The target is a bacterial NADH-quinone oxidoreductase.

Target sequence: MTFEEIKKILEENLKGKIKELINPFPRRMTLWVDRADAVEACRVLKEKAGFYHLSTITGRDTGDKLEALYHFAQNGMALMLRLQTDRNNPVLPTTIAVYPGAIFYEREVHDLVGINFEGHPDMRPLVLPDDWPQGIYPLRKDWHYNREKGVIE

Starting binder sequence: DDDDDLVDALRAVVRLIARSNLPAEDSPKLFQLAREMRRNIAILRVYQSDDDDDDDDDDDDRELREDHVEEIKKLVEVVELLIRIYRRRRRNQ

Here is the predicted structure of the unmutated complex.
């Protein structure tokens, strides 16, 4: 399936909701929607565009915002769904109703970047210890590890 | 070669966990972090193999890639910190 075929499906089913849809290489594309449209975008990707499997979710701190990046590789295309949220009150809707495999990926992003996935049934620490300092998220740009003291500053 | 640096960082993390001699019950989160690093590197390599021509890069794609490389490097630091914490707990018991 080509970019133009996928683009037609996305534009028909997400009309007015696409913030950005780019294809920098023939086998790679990025879809950006508002966080309010995240679950609908996932449903269209799975049910209409043939992206049946969510490969992983990664978190990113842009300095201004936090992002959750959903990665798919299907139909000869690598597609990234880009979602942004506010850095100081970072909330995204859970996508587990569409992609059950997101249940652990969302916990990882919560641990590492601090995004809350509203509606997630079990948002417990997954990759960090239970006594990790609250409010310290290792993949954010605003922390620093002091190797000499062995602490986070 | 930046790709080789990321693979070397992952290998270093795996060696740190293995050489720590921590019981499996004390280090499950360390192995989960190593798996997260592996997935992130694999995703990053899909992007890089499509973007290896310098003339095709734009500033937004370059910043995304640079952020992900920095995030993988921070995960190395997190693993180092956790190993020190777990070793300290064993000595205090």
């Amino acid at each position: 399936m080509t970019f133009e075929e996928i683009k037609k499906i996305l534009e028909e089913n997400l009309k007015g909701k696409i913030k950005e849809l780019i294809n920098p290489f023939p086998r790679r594309m990025t879809l950006w929607v508002d966080r309010a449209d995240a679950v609908e975008a996932c449903r269209v990707l799975k049910e209409k565009a043939g992206f049946y499997h969510l490969s992983t979710i990664t978190g990113r701190d842009t300095g201004d915002k936090l992002e959750a990046l959903y990665h798919f590789a299907q139909n000869g295309m690598a597609l990234m769904l880009r979602l942004q949220t506010d850095r100081n009150n970072p909330v995204l809707p859970t996508t587990i109703a569409v992609y059950p495999g997101a249940i652990f990926y969302e916990r990882e992003v919560h641990d590492l970047v601090g995004i809350n996935f509203e509606g997630h049934p079990d948002m417990r620490p997954l990759v960090l210890p239970d006594d990790w300092p609250q409010g310290i998220y290792p993949l954010r740009k605003d922390w620093h590890y002091n190797r000499e003291k062995g602490v986070i500053e | 070669d930046d790709d080789d640096d990321l693979v070397d960082a992952l290998r270093a993390v795996v060696r740190l966990i293995a050489r720590s001699n921590l019981p499996a019950e004390d280090s499950p989160k360390l192995f989960q972090l190593a798996r997260e690093m592996r997935r992130n590197i694999a995703i990053l390599r899909v992007y890089q193999s499509d973007d290896d021509d310098d003339d095709d890069d734009d500033d937004d794609d370059r910043e995304l890639r640079e952020d992900h490389v920095e995030e993988i490097k921070k995960l190395v630091e997190v693993v180092e910190l956790l190993i020190r914490i777990y070793r300290r707990r064993r000595r205090n018991q």

All structures and effects described here come from a predictive model, not from measurement, and may not reflect real binding.

The first step mutates the binder's arginine 89 to tryptophan. Arg89, late in helix 3, forms a salt bridge with the target's Asp131. Introducing the tryptophan is predicted to lower binding sharply, and the mutation is dropped. The model no longer places the binder reliably, probably because a bulky, neutral ring cannot replace the charge pairing.

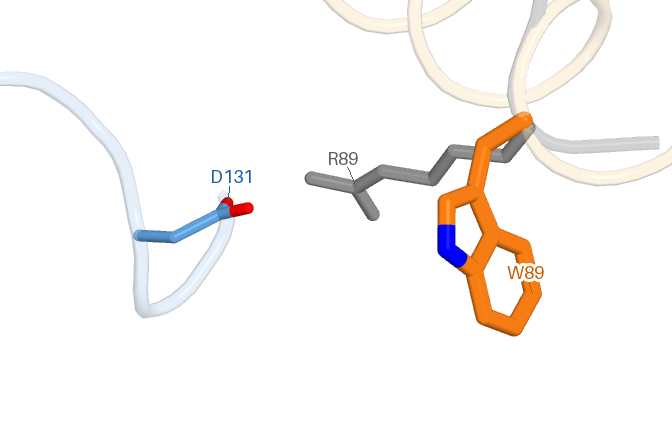
Arginine 89 to tryptophan, laid onto the earlier pose near Asp131, with the old side chain gray, the new one orange and target residues blue. Each close-up shows one of several predicted models, with close polar atoms joined by dashes; the text counts only contacts that most of the models share.

Next is arginine 84 to glutamate, also in helix 3, where the arginine hydrogen-bonds to the target's Tyr145. This variant loses predicted affinity and is set aside. Glu84 only grazes Tyr145, and the binder's salt bridges to Lys141 and Arg147 disappear, although one to Asp130 appears. The shorter side chain presumably lacks arginine's reach.

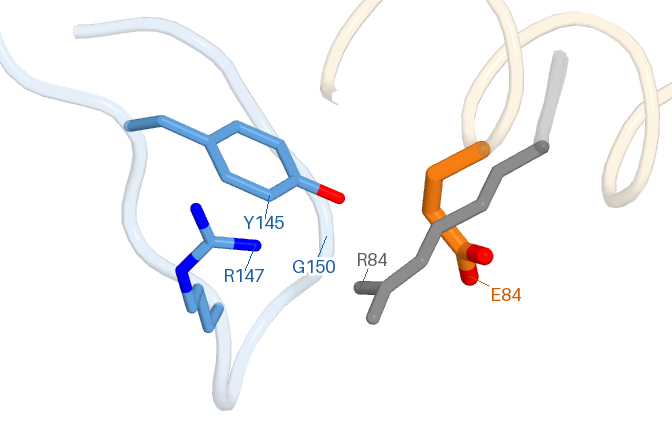
Arginine 84 to glutamate, with the target's Tyr145, Arg147 and Gly150.

In helix 2, glutamine 32 to valine replaces a residue that hydrogen-bonds to the target's Glu108 and rests against Val127. The computed verdict is neutral, so Gln32 stays. Valine keeps the Val127 contact without the hydrogen bond, which suggests that this bond contributes little.

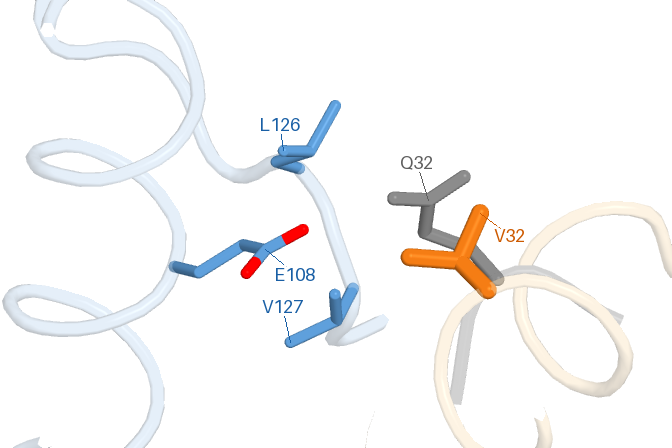
Glutamine 32 to valine, with the target's Glu108, Leu126 and Val127.

At the end of helix 2 comes tyrosine 47 to tryptophan. The tyrosine lies against the target's Arg28 and Met80, with a backbone hydrogen bond to Arg28. Predicted binding improves, and this becomes the best design so far. Trp47 keeps both packing partners and adds Met29, while the binder's Val46 now makes the backbone bond. The larger ring likely covers more of this patch, where methionines and the flat face of an arginine suit an aromatic partner.

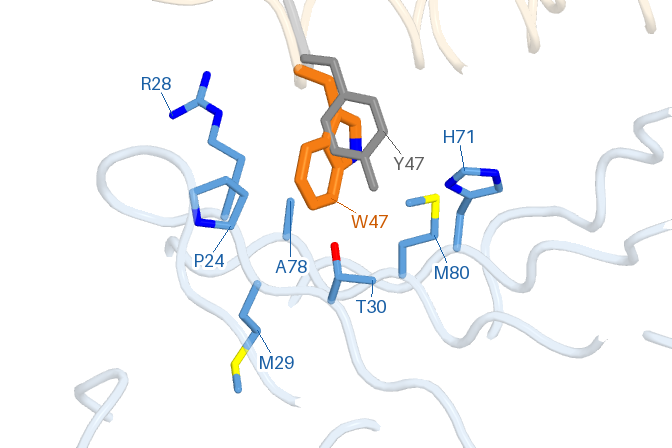
Tyrosine 47 to tryptophan, with target residues including Arg28, Met29 and Met80.

With Trp47 in place, the next step is arginine 39 to leucine. Arg39, in helix 2, touches the target's Thr56 and pairs with Glu108. Introducing leucine is expected to weaken binding greatly, so the arginine stays. No dependable binding arrangement emerges. Leucine would probably leave Glu108 without its countercharge, close to the binder's own acidic Glu36.

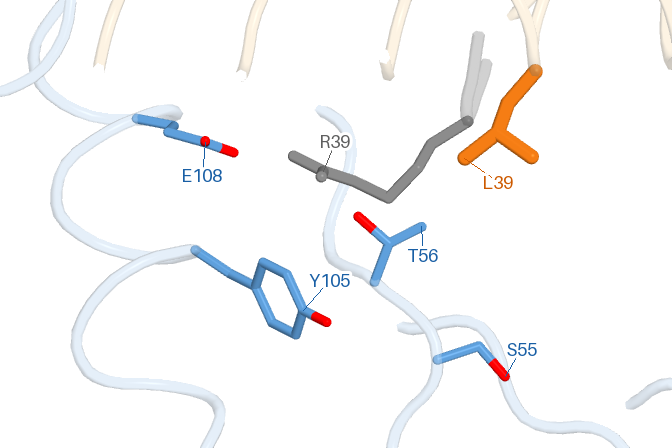
Arginine 39 to leucine, laid onto the earlier pose, with the target's Ser55, Thr56, Tyr105 and Glu108.

Aspartate 67 to serine changes a helix 3 residue that sits against the target's Arg60 and forms salt bridges with both Arg60 and Lys141. The serine variant loses much of its predicted affinity and is discarded. Its position on the target becomes uncertain, plausibly because a small, neutral hydroxyl cannot balance two positive charges.

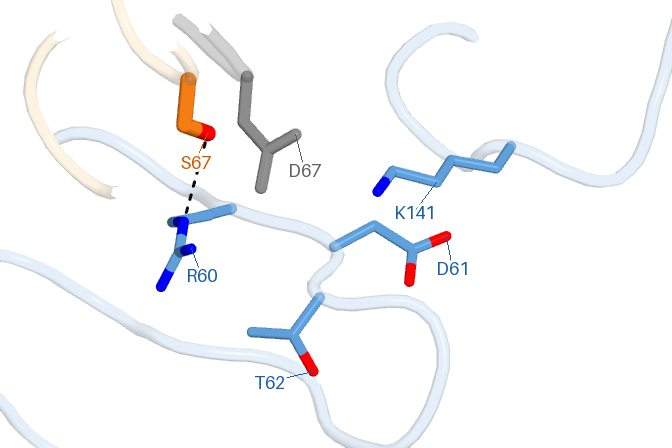
Aspartate 67 to serine, with the target's Arg60, Asp61, Thr62 and Lys141.

Back in helix 2, we have lysine 29 to valine. In the best design so far, the lysine lies along the target's Val127 and Leu128 and hydrogen-bonds to the backbone of Leu126. The computed verdict is a large loss, and Lys29 is retained. Valine touches only Val127, and the binder also loses contacts with Thr56 and Arg147. Lysine seems to do two jobs on this loop, packing with its long stem and bonding with its amine, and valine is too short and nonpolar to match it.

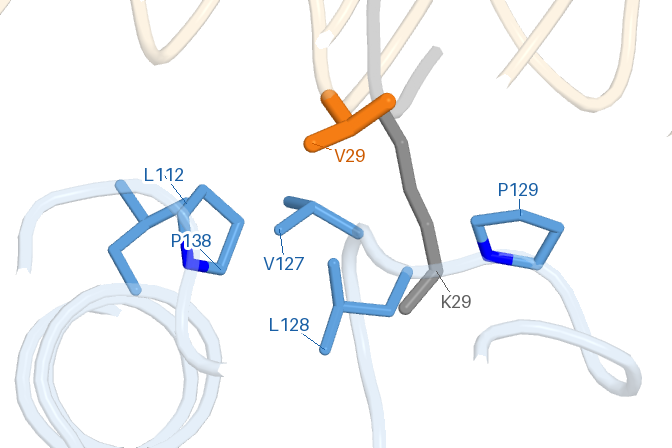
Lysine 29 to valine, with the old binder laid onto the new pose near target residues including Val127, Leu128 and Pro129.

Leucine 64 to tryptophan enlarges a helix 3 side chain that nestles against the target's Arg60 and Met80. Modelled binding worsens severely, and the mutation is not kept. The complex can no longer be predicted with confidence. The likeliest explanation is that this space accommodates a leucine but not a rigid double ring.

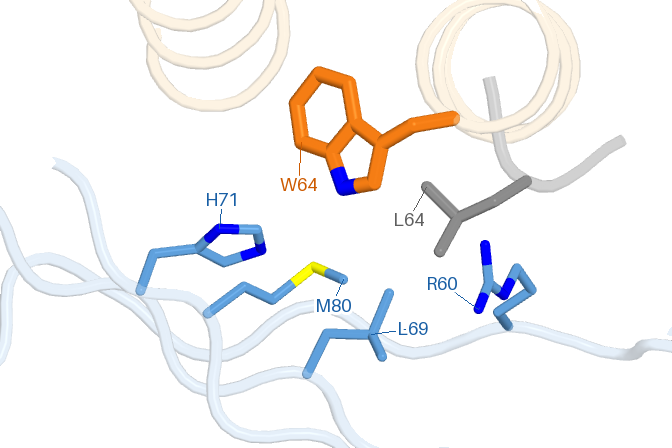
Leucine 64 to tryptophan, with the target's Arg60, Leu69, His71 and Met80.

The following step takes tryptophan 47 to glutamine, replacing the ring that covers the target's Arg28, Met29 and Met80. Introducing glutamine is predicted to cut binding sharply, so Trp47 remains. The binder finds no convincing seat on the target. With tryptophan ahead of tyrosine and glutamine far behind, a broad aromatic surface appears to be what counts here.

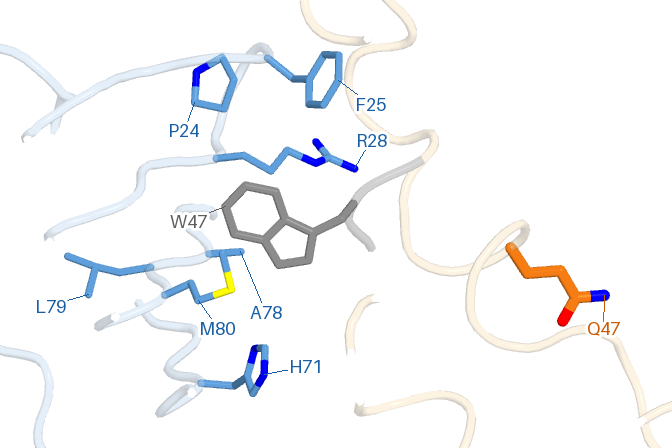
Tryptophan 47 to glutamine, laid onto the earlier pose, with target residues including Phe25, Arg28 and Met80.

Midway along helix 3 is valine 78 to leucine. The valine contacts the target's Pro138 and Trp143. This variant gains predicted affinity and becomes the best design so far. Leu78 keeps Pro138 and trades Trp143 for Leu128 and Trp132, while the binder's Lys29 picks up a salt bridge with Asp130. The extra carbon probably lets it reach further into this hydrophobic cluster, and leucine also suits a helix better than valine does.

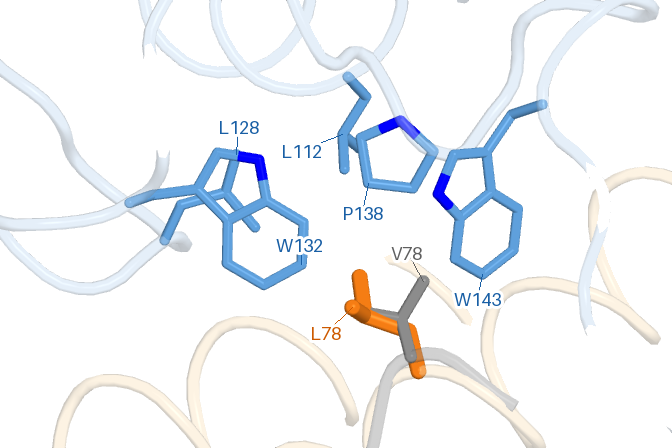
Valine 78 to leucine, with target residues including Leu128, Trp132, Pro138 and Trp143.

On the design carrying Trp47 and Leu78, glutamate 71 to lysine reverses the charge of a helix 3 residue that leans on the target's Leu139. The computed verdict is little change, and Glu71 stays. Lysine keeps that contact and adds a hydrogen bond to the backbone of Gly59, while packing elsewhere is both gained and lost. The carbon stem that both residues share may matter more than the charge.

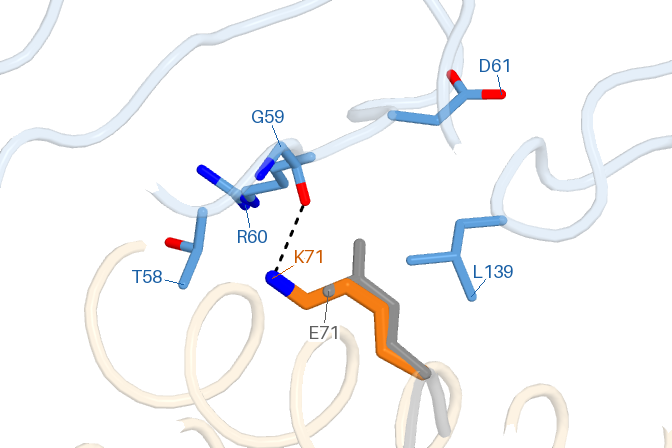
Glutamate 71 to lysine, with target residues including Gly59, Arg60 and Leu139.

Isoleucine 43 to glutamate alters a helix 2 residue that fits against the target's Thr56 and His71. Predicted binding falls steeply, and the mutation is dropped. The model cannot settle on a trustworthy complex. Glutamate presumably gives up close nonpolar packing and brings a charge that is costly to shield from water.

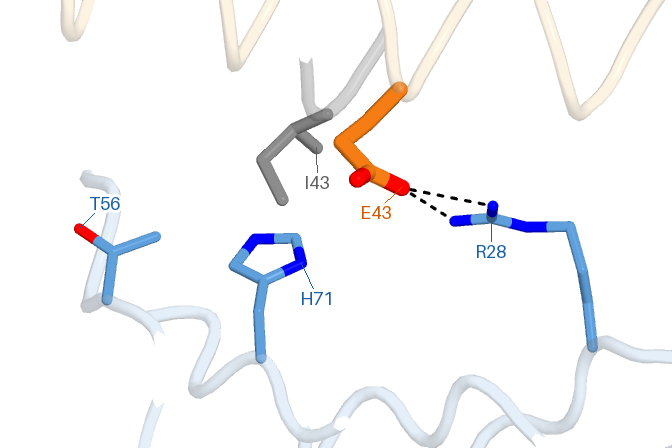
Isoleucine 43 to glutamate, with the target's Arg28, Thr56 and His71.

The next step is leucine 64 to glutamate, again at the binder residue touching the target's Arg60 and Met80. Introducing glutamate is expected to lower binding greatly, so leucine stays. Glu64 does form salt bridges with Arg60 and Arg82 and still touches Met80, but the binder's Asp67 loses Lys141 and its Glu71 loses Leu139. The new charge pairs apparently do not repay the disturbance. Taken with the tryptophan result, this points to a need for a medium-sized hydrophobic side chain.

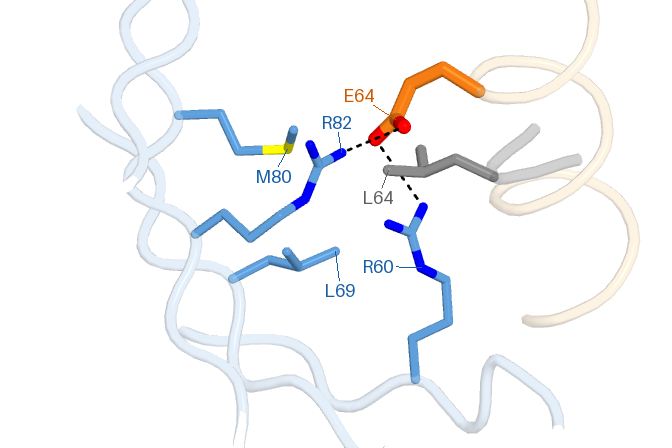
Leucine 64 to glutamate, with the target's Arg60, Leu69, Met80 and Arg82.

In the loop after helix 2, glutamine 48 to valine replaces a residue that just brushes the target's Arg28. The variant loses predicted affinity and is set aside. Val48 makes no consistent contact with the target. So small a change in contacts does not really explain the loss.

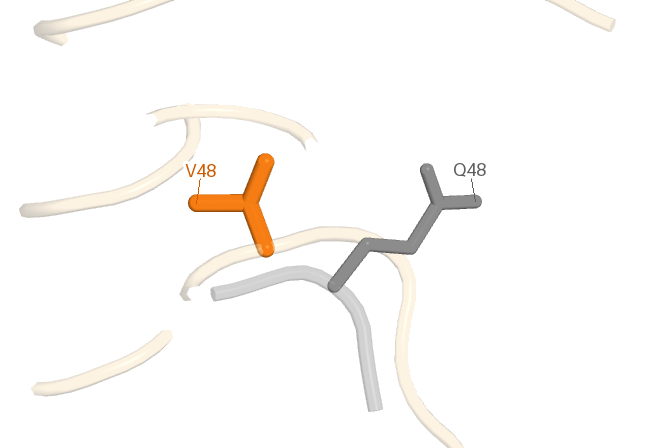
Glutamine 48 to valine, with no target residue close enough to be drawn.

Leucine 75 to tryptophan changes a helix 3 residue lying against the target's Leu112 and Leu139. The computed verdict is a large loss, and Leu75 remains. Tryptophan touches the same two leucines, but the binder's Gln32 loses its contacts with Glu108 and Val127. The added bulk may displace neighbouring helix 2, though those lost contacts alone hardly account for so large a drop.

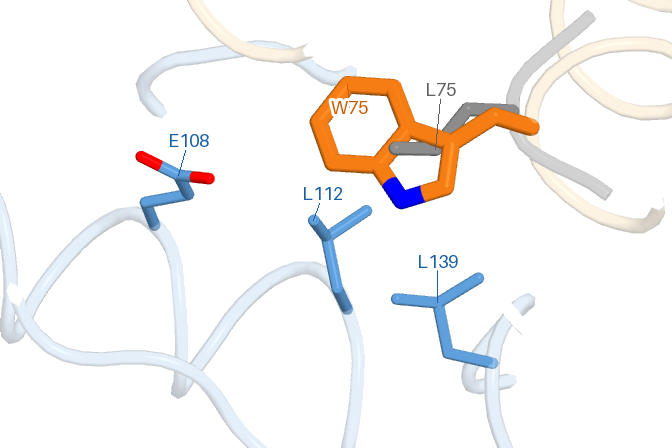
Leucine 75 to tryptophan, with the target's Glu108, Leu112 and Leu139.

Glutamate 80 to aspartate shortens a helix 3 side chain that, in the best design so far, has no lasting contact with the target. Modelled binding worsens, and the mutation is not kept. Asp80 actually forms a salt bridge with the target's Arg147, while the binder's Lys29 loses contact with Pro129. The contacts offer no clear explanation, but aspartate is generally less favorable in a helix than glutamate.

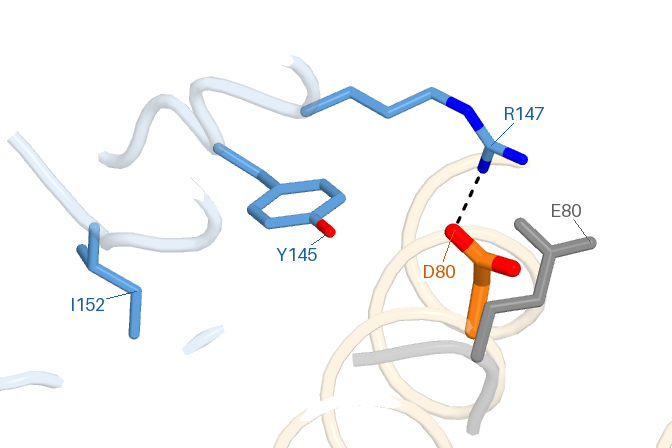
Glutamate 80 to aspartate, with the target's Tyr145, Arg147 and Ile152.

Leucine 75 to isoleucine keeps the size but changes the branching of the binder residue facing the target's Leu112 and Leu139. Introducing isoleucine is predicted to leave binding about intact, and the leucine is retained. Ile75 makes only glancing contact with Leu139. This position therefore seems to tolerate looser packing much better than the bulk of tryptophan.

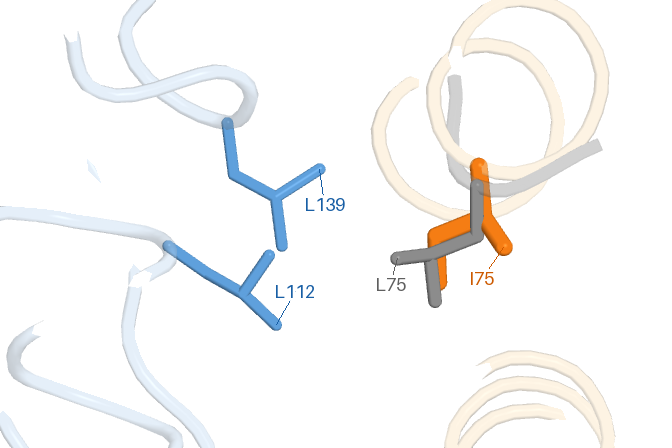
Leucine 75 to isoleucine, with the target's Leu112 and Leu139.

In helix 2, glutamate 36 to alanine trims a side chain whose negative charge sits close to that of the target's Glu108. The variant gains predicted affinity and becomes the best design so far. Ala36 scarcely reaches Glu108, and the binder's Gln32 loses its contacts with Glu108 and Val127. Relief of the repulsion between the two acids is the likely benefit, and it needs no new contact.

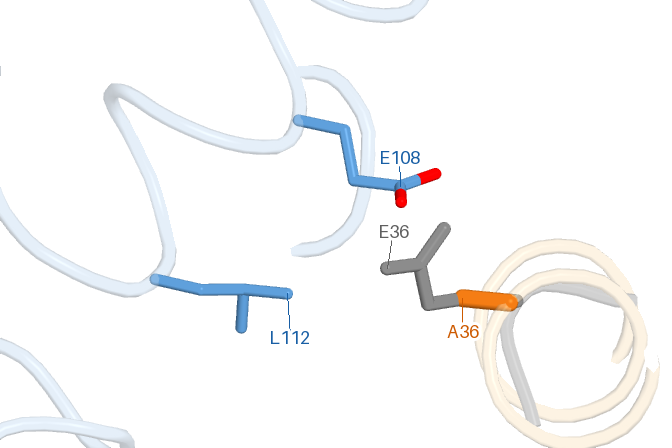
Glutamate 36 to alanine, with the target's Glu108 and Leu112.

The best design overall carries three mutations: tyrosine 47 to tryptophan, valine 78 to leucine and glutamate 36 to alanine. It is predicted to bind far better than the starting design, with a confidently modelled interface.

Final binder sequence: DDDDDLVDALRAVVRLIARSNLPAEDSPKLFQLARAMRRNIAILRVWQSDDDDDDDDDDDDRELREDHVEEIKKLVELVELLIRIYRRRRRNQ

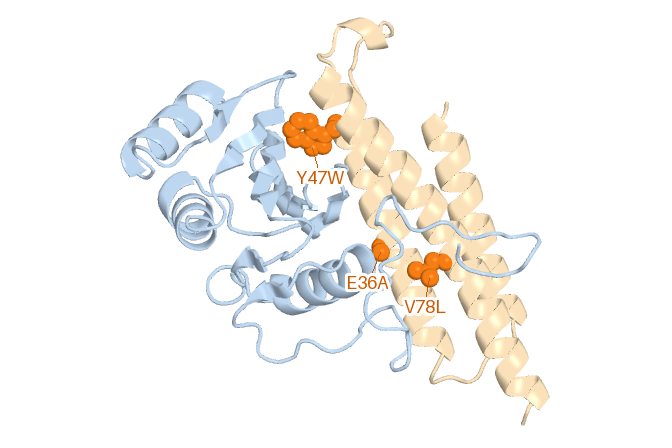
The final complex, with the target pale blue, the binder pale orange and the side chains that differ from the start as orange spheres.

The predictions favor a binder that presents well-fitted hydrophobic side chains along helices 2 and 3. They prefer a large aromatic at binder position 47, over the target's Arg28, Met29 and Met80, and leucine at 78, against Leu128, Trp132 and Pro138. Medium-sized aliphatic residues suit position 43 against Thr56 and His71, position 64 against Arg60 and Met80, and position 75 near Leu112 and Leu139.

Around this packing, they favor keeping the binder's charged anchors: Arg39 for the target's Glu108, Asp67 for Arg60 and Lys141, Arg89 for Asp131, Lys29 for the Leu128 backbone and Asp130, and Arg84 for Tyr145. Binder position 36 does better with a small, neutral residue than with an acid beside the target's Glu108. Positions 32 and 71 tolerate the changes tried, whereas Gln48 and Glu80 are better left alone, for reasons that remain unclear.

The changes to avoid, on these predictions, are tryptophan at binder positions 64 or 75, glutamate at 43 or 64, loss of the ring at 47, and removal of an anchor's charge. An extra salt bridge is not enough to justify a mutation, since the acids introduced at 64 and 80 both make new ones and still lower predicted binding.